# Single-residue changes in a minibinder against a metal-dependent hydrolase

The target is a metal-dependent hydrolase from the Terrabacteria group, possibly a single domain of it.

Target sequence: MQNIIEQLHYWLLKVPEMFHVMTETEMTERTASNKWSKKEYLGHLCDSALINLERFIKIQYDVSPYVVSTYDQVQWVELQGYQKIPIEEILLLWTSLNKKIVVVLENLSEQTVSRPCEMGQQKVTLKWLIQDYLDHLEHHVKKHL

Starting binder sequence: QQNLSAGMTDDQLRAYARYLLRRKFVQIDEEALQALIQEFVDGDFDEQANALGFTEDSDFTPN

Folding the sequences together gives this model.
Amino acid sequence: MQNIIEQLHYWLLKVPEMFHVMTETEMTERTASNKWSKKEYLGHLCDSALINLERFIKIQYDVSPYVVSTYDQVQWVELQGYQKIPIEEILLLWTSLNKKIVVVLENLSEQTVSRPCEMGQQKVTLKWLIQDYLDHLEHHVKKHL
Amino acid sequence: QQNLSAGMTDDQLRAYARYLLRRKFVQIDEEALQALIQEFVDGDFDEQANALGFTEDSDFTPN
């Protein structure tokens, strides 16, 4: 768990630095009509943070096993219009959500991280979902930002 | 056949492989996962990913 928290702290510093050296054109350009811009990818990471913050809280107290629901990522990015939002507002949102995630993770016990979840036909734990959150974040930052 | 890995560094490929493979093999242990990641990076990433059914859509979801 502490290694995941350390990596989240690293990205909390690094992601804003990455955007601060980009031009508005670099942040908003799409390489194809069916591809997201860098702003839209950051917005998607905000959506992921919001959804997972809710999951990490609810899994601790809701009916066990917790049933993980999916969401429509494309519609969420589309309906929030990240392309038209100043980058500093998106960075503030992303940063604030991830700071909240860190606080929630810091307060977890070993018993709590072992709580069962159902993800489709798969059985996982809260610990598995937390690692998946970091893996997803790192993948997107490294491939798309 | 999808071209998933174009222009990616080894570091980027490892993070991508980790994300895809851990979701595909939910119960995989860390030692086996690292070995499979290394096989993906050392070999033809796209061919191996396509053989497991990964597409560009695999970038986007938790379920």

All structures and binding outcomes below are computational estimates, and none has been measured.

## Trial 1. Y16N

Binder Y16, in the first helix, lies against target H139 and K143 and hydrogen-bonds to the latter. The Y16N form is predicted to grip the target about as tightly, so the starting design remains the parent sequence. Asparagine touches and hydrogen-bonds to target H139, while binder A15 and D59 gain packing against target K142 and K143, respectively. These gains may offset the missing ring.

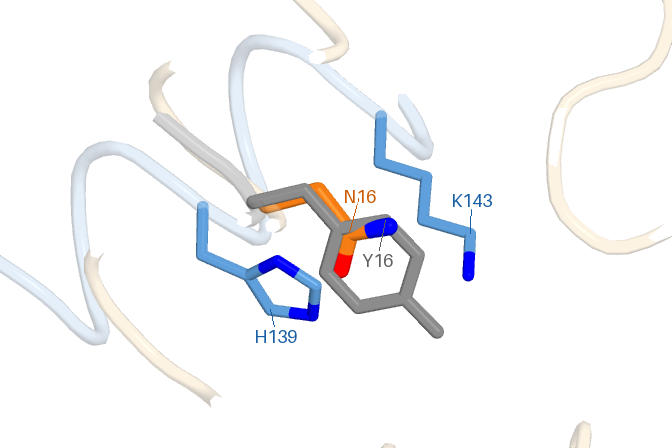
Y16N beside target H139 and K143, with the old side chain gray, the new one orange and target residues blue. Each close-up shows one of several predicted models, with close polar atoms joined by dashes; the text goes by what most predictions agree on, which may be fewer bonds.

## Trial 2. D59Q

Binder loop residue D59 hydrogen-bonds to target H139 and H144 and, through its backbone, H140. It also forms a salt bridge with target K143. Predicted affinity rises with D59Q, which enters the parent sequence. Glutamine loses the salt bridge but keeps the hydrogen bonds and rests against target H139 and H140, suggesting that a longer side chain fits these histidines better.

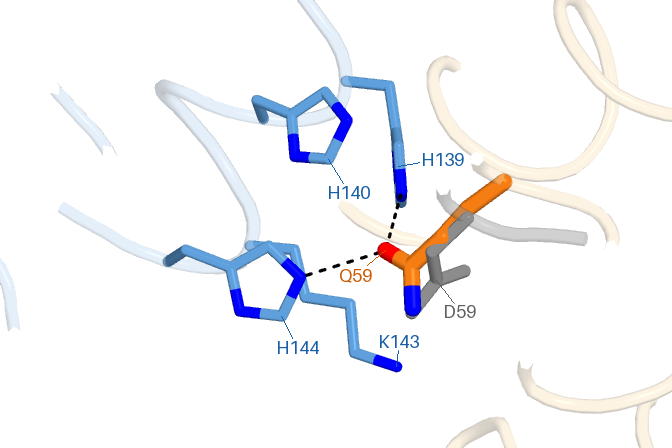
D59Q with target H139, H140, K143 and H144.

## Trial 3. R23K

Binder R23, in the first helix, forms a salt bridge with target D132. Swapped into the parent sequence, R23K impairs predicted binding and is dropped. Lysine makes the same bridge, so the contacts do not explain the loss.

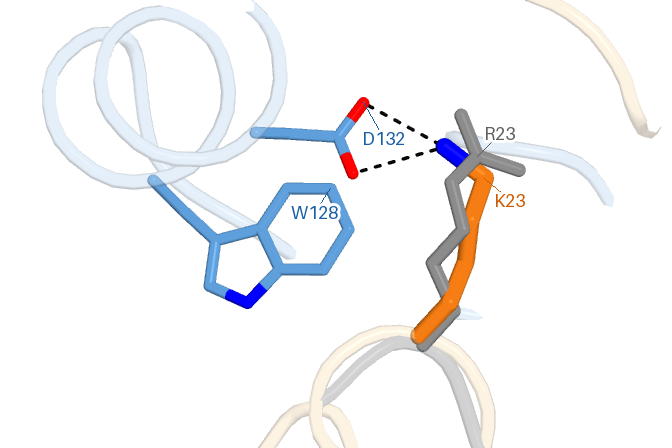
R23K near target W128 and D132.

## Trial 4. N63V

The binder's last residue, N63, only grazes target T70 and Y71. The N63V form is expected to hold the target more tightly and becomes the parent sequence. Valine meets target M119, and its backbone hydrogen-bonds to target R55. Binder P62 settles against target T70, although binder Q59 leaves target H140. Pairing valine with the nonpolar methionine plausibly anchors the tail.

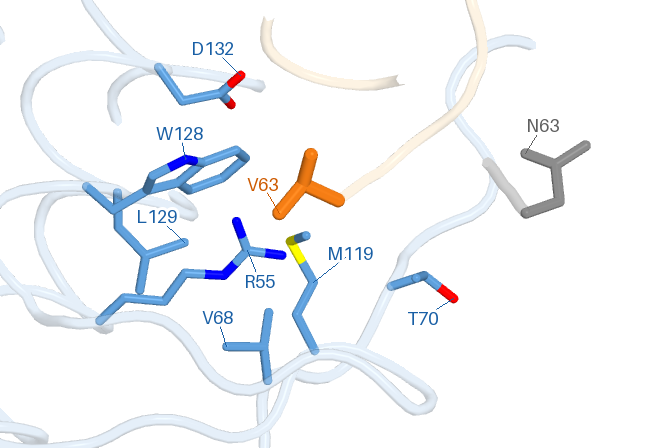
N63V near target R55, T70 and M119, with the old binder superposed on the new pose.

## Trial 5. R23I

This change places a branched hydrocarbon where binder R23 pairs with target D132. Computed affinity falls with R23I, and arginine stays. Isoleucine only brushes target W128 and D132, and binder V63 gains contact with that aspartate. Depriving the carboxylate of a polar partner is the likely cost.

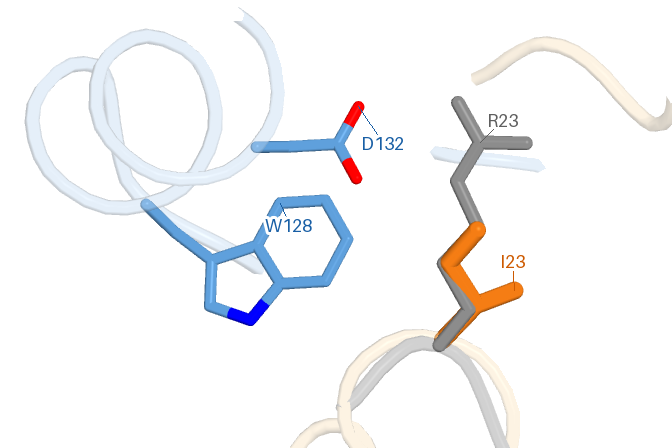
R23I near target W128 and D132.

## Trial 6. L4Y

Binder loop residue L4 hydrogen-bonds through its backbone to target K143. Introduced into the parent sequence, L4Y severely impairs modelled binding and is discarded. Tyrosine finds no lasting contact, and binder R22 loses its hydrogen bond to the backbone of target W128. The larger ring may displace the loop and disturb the following helix.

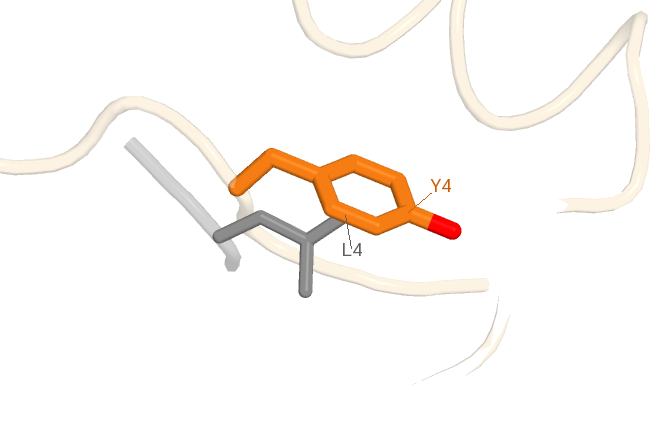
L4Y, with no target residue near enough to be drawn.

## Trial 7. Q59E

Binder Q59 rests on target H139 and hydrogen-bonds to it and to target H144. The Q59E form is predicted to grip more tightly and is carried forward. Glutamate keeps these contacts and adds packing and a salt bridge with target K143, to which binder Y16 also gains a hydrogen bond. It appears to combine glutamine's reach with a complementary charge.

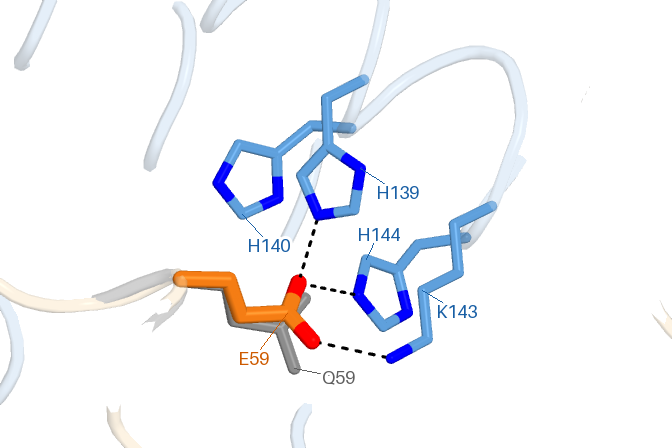
Q59E with target H139, H140, K143 and H144.

## Trial 8. V63N

Binder V63 touches target M119 and bonds through its backbone to target R55. Predicted affinity goes down with V63N, so valine is retained. Asparagine keeps the backbone bond and adds a hydrogen bond to target D132, but the methionine contact disappears and binder F60 leaves target Y41. The polar gain seems not to repay the lost packing.

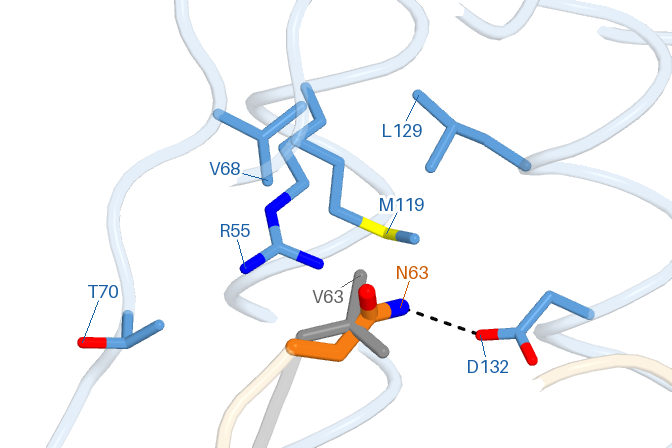
V63N near target R55, M119 and D132.

## Trial 9. R23N

A short, neutral amide replaces binder R23, the salt-bridge partner of target D132. Placed in the parent sequence, R23N leaves predicted binding essentially unaltered and is not adopted. Asparagine hydrogen-bonds to the same aspartate, and binder E59 gains contact with target H140. Together these may compensate for the missing charge.

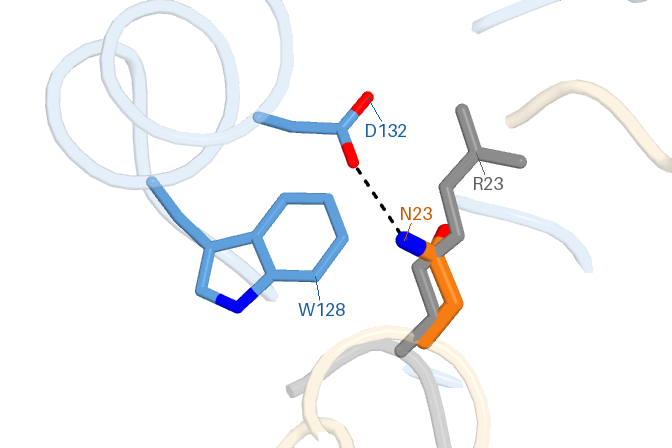
R23N near target W128 and D132.

## Trial 10. Q27G

Binder loop residue Q27 hydrogen-bonds to the backbone of target K123. The Q27G form is computed to hold the target less tightly and is set aside. Glycine makes no persistent contact, although binder R23 now leans on target W128. The lost bond, and perhaps a more flexible loop, could account for the decline.

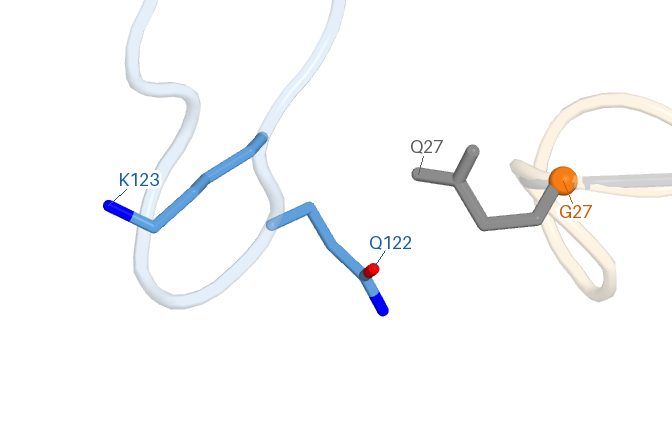
Q27G beside target Q122 and K123.

## Trial 11. M8D

Binder M8, in the loop before the first helix, lies against target K143. Modelled affinity drops with M8D, and methionine stays. Aspartate forms a salt bridge with that lysine, and the binder L4 backbone bonds to it too. However, binder Y16 loses its hydrogen bond and binder E59 its salt bridge there, suggesting that the new carboxylate competes for an already engaged partner.

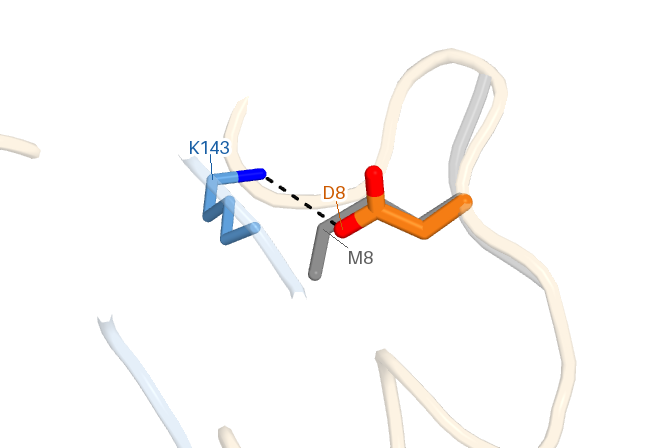
M8D beside target K143.

## Trial 12. R22Q

Binder R22, in the first helix, lies along target W128 and Q131 and hydrogen-bonds to the tryptophan's backbone. Swapped into the parent sequence, R22Q greatly weakens predicted binding and is rejected. The binder can no longer be placed reliably, so its contacts are unknown. Glutamine may lack the necessary length or charge.

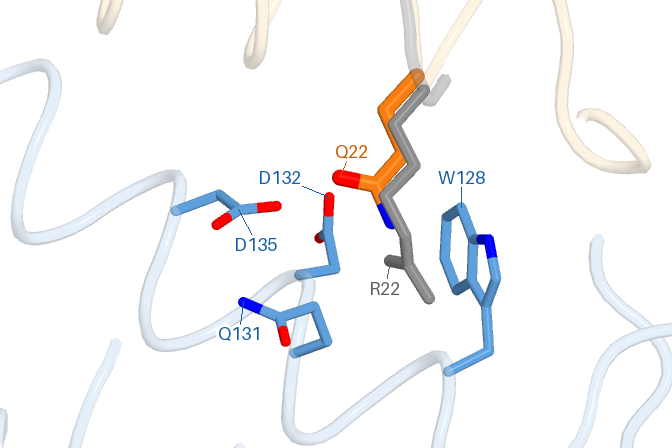
R22Q with target W128, Q131, D132 and D135.

## Trial 13. R22L

Here a nonpolar side chain replaces binder R22 against target W128 and Q131. The R22L form is predicted to grip far less tightly, and arginine remains. The modelled placement is again too uncertain to assign contacts. Hydrophobic bulk apparently cannot substitute for a long side chain with a charged, hydrogen-bonding tip.

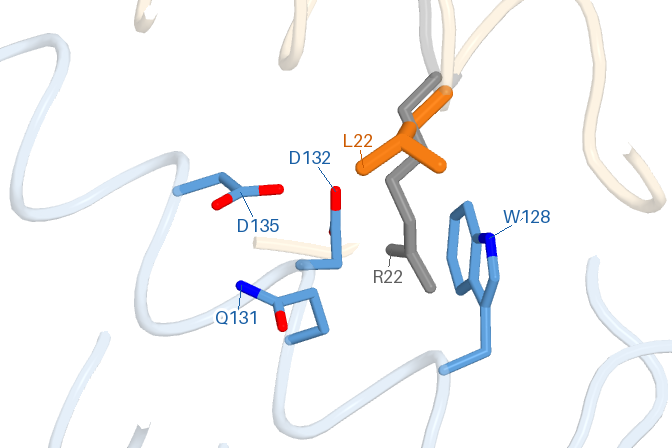
R22L with target W128, Q131, D132 and D135.

## Trial 14. R18N

Binder R18, in the first helix, rests against target D135 in a salt bridge. Predicted affinity is roughly flat with R18N, and the parent sequence stands. Asparagine hydrogen-bonds to the aspartate. Binder R23 gains contact with target W128 as binder R22 loses its packing and hydrogen bond there, and binder Y16 loses its bond to target K143. These exchanges may balance out.

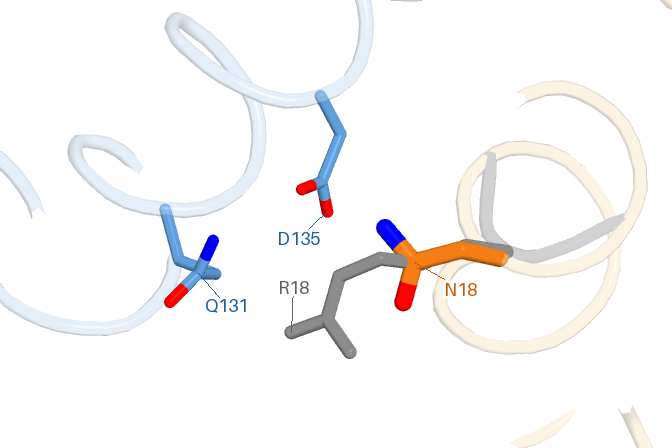
R18N near target Q131 and D135.

## Trial 15. V63Y

An aromatic residue replaces binder V63, which contacts target M119 and R55. In the parent sequence, V63Y makes little difference to computed binding, so valine stays. Tyrosine spreads over target V68, S69, T70 and M119 and trades the bond to target R55 for one to the target G120 backbone. The backbones of binder T61 and P62 gain bonds to target Q73 and Y71, respectively. Contact with the methionine, shared by valine and tyrosine, may matter more than these additions.

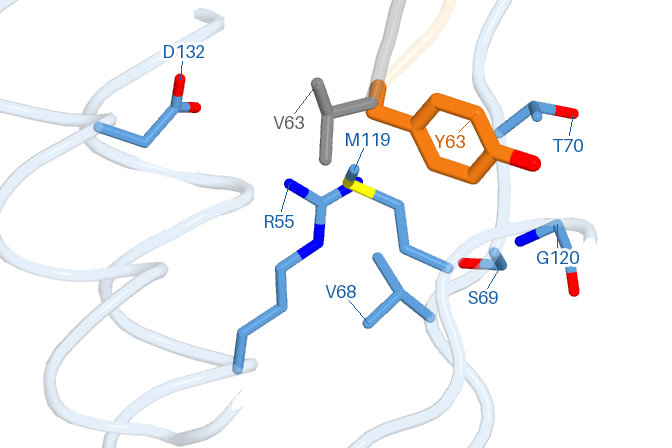
V63Y among target R55, V68, S69, T70, M119 and G120.

## Trial 16. E59D

Binder E59 hydrogen-bonds to target H139 and H144, lies against target H139 and K143, and forms a salt bridge with that lysine. Expected affinity declines with E59D, which is not kept. Aspartate preserves the polar bonds but not the packing, and binder F60 leaves target Y41 and H140. Making those bonds with a shorter side chain may pull the loop out of position.

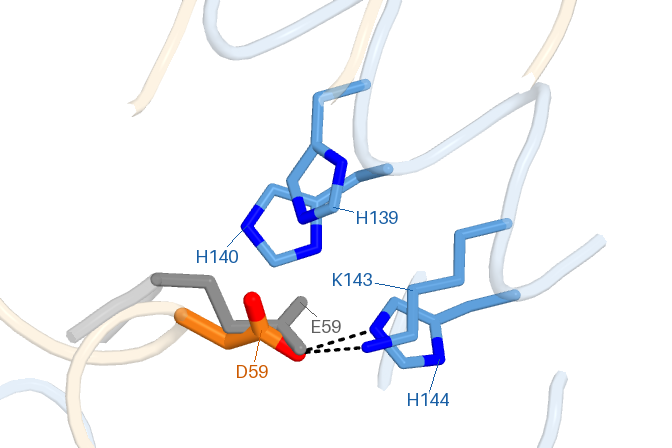
E59D with target H139, H140, K143 and H144.

## Trial 17. E59S

A small hydroxyl side chain replaces binder E59 among target H139, K143 and H144. The E59S form is predicted to hold the target much less tightly and is discarded. Only a hydrogen bond to target H139 survives, probably because serine offers neither reach nor charge.

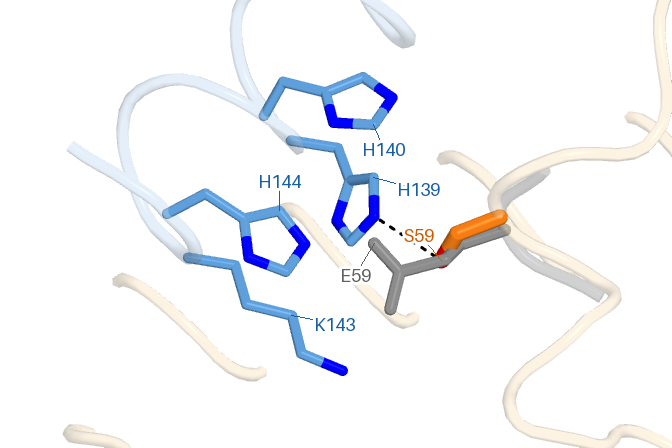
E59S with target H139, H140, K143 and H144.

## Trial 18. R18H

This change puts an imidazole where binder R18 pairs with target D135. Predicted affinity is lower for R18H, and arginine is retained. A hydrogen bond to the aspartate replaces the salt bridge and packing. Asparagine makes the same exchange without penalty, so these contacts leave the result unexplained.

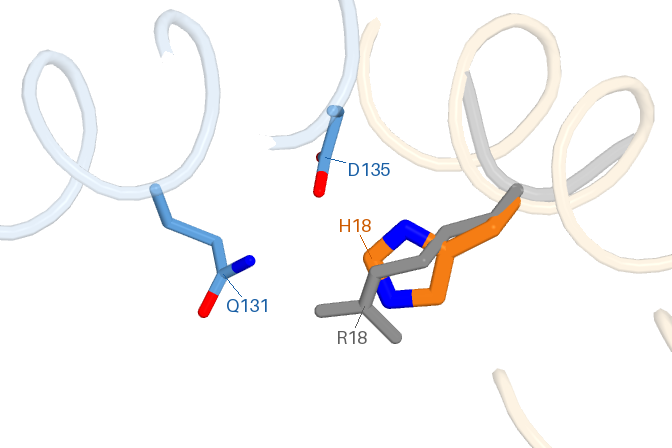
R18H near target Q131 and D135.

## Trial 19. R18K

Another basic residue replaces binder R18 opposite target D135. Swapped into the parent sequence, R18K leaves modelled binding about the same and is not adopted. Lysine still touches the aspartate but forms its salt bridge with target E138. Binder R23 and V26 gain packing with target W128 and V124, respectively, which may offset the polar bonds lost by binder Y16, R22 and E56.

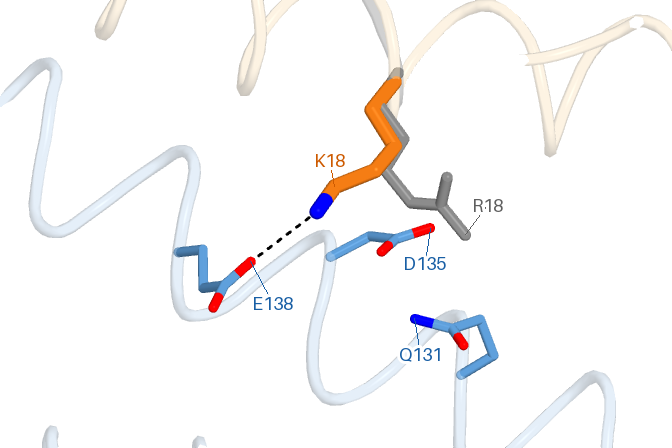
R18K near target Q131, D135 and E138.

## Final design and target preferences

The best design comes from trial 7 and carries D59E+N63V, with glutamate reached by way of glutamine. It is predicted to bind far better than the starting design, and its interface is modelled with confidence.

Final binder sequence: QQNLSAGMTDDQLRAYARYLLRRKFVQIDEEALQALIQEFVDGDFDEQANALGFTEDSEFTPV

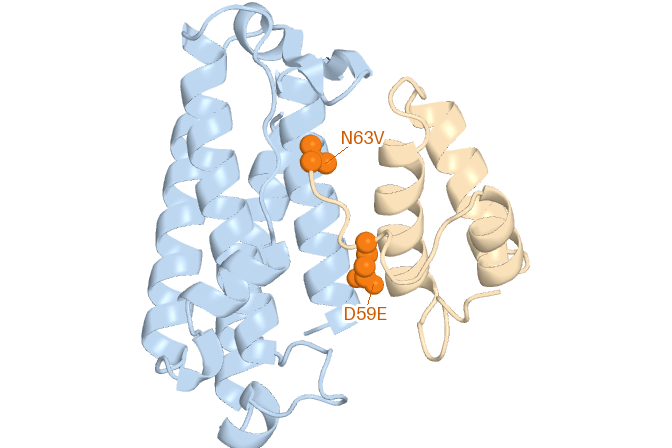
The final complex, with the target pale blue, the binder pale orange and side chains that differ from the start as orange spheres.

In the binder's tail, the predictions favor a long, acidic side chain at position 59 to span target H139, K143 and H144. Glutamate outperforms glutamine, aspartate and especially serine. At binder position 63 they favor a residue that packs against target M119, with valine and tyrosine about equal and asparagine poorer.

In the first helix, they strongly favor binder R22 beside target W128 and Q131, although its individual contacts can lapse without penalty. Binder positions 18 and 23 suit certain polar partners for target D135 and D132: arginine, lysine or asparagine at 18, and arginine or asparagine at 23. Charge alone is a poor guide to either.

The predictions also favor keeping binder L4 and M8 near target K143, and binder Q27 against the target K123 backbone. They argue against tyrosine at binder position 4, a competing acid at 8, histidine at 18, glutamine or leucine at 22, lysine or isoleucine at 23, and glycine at 27.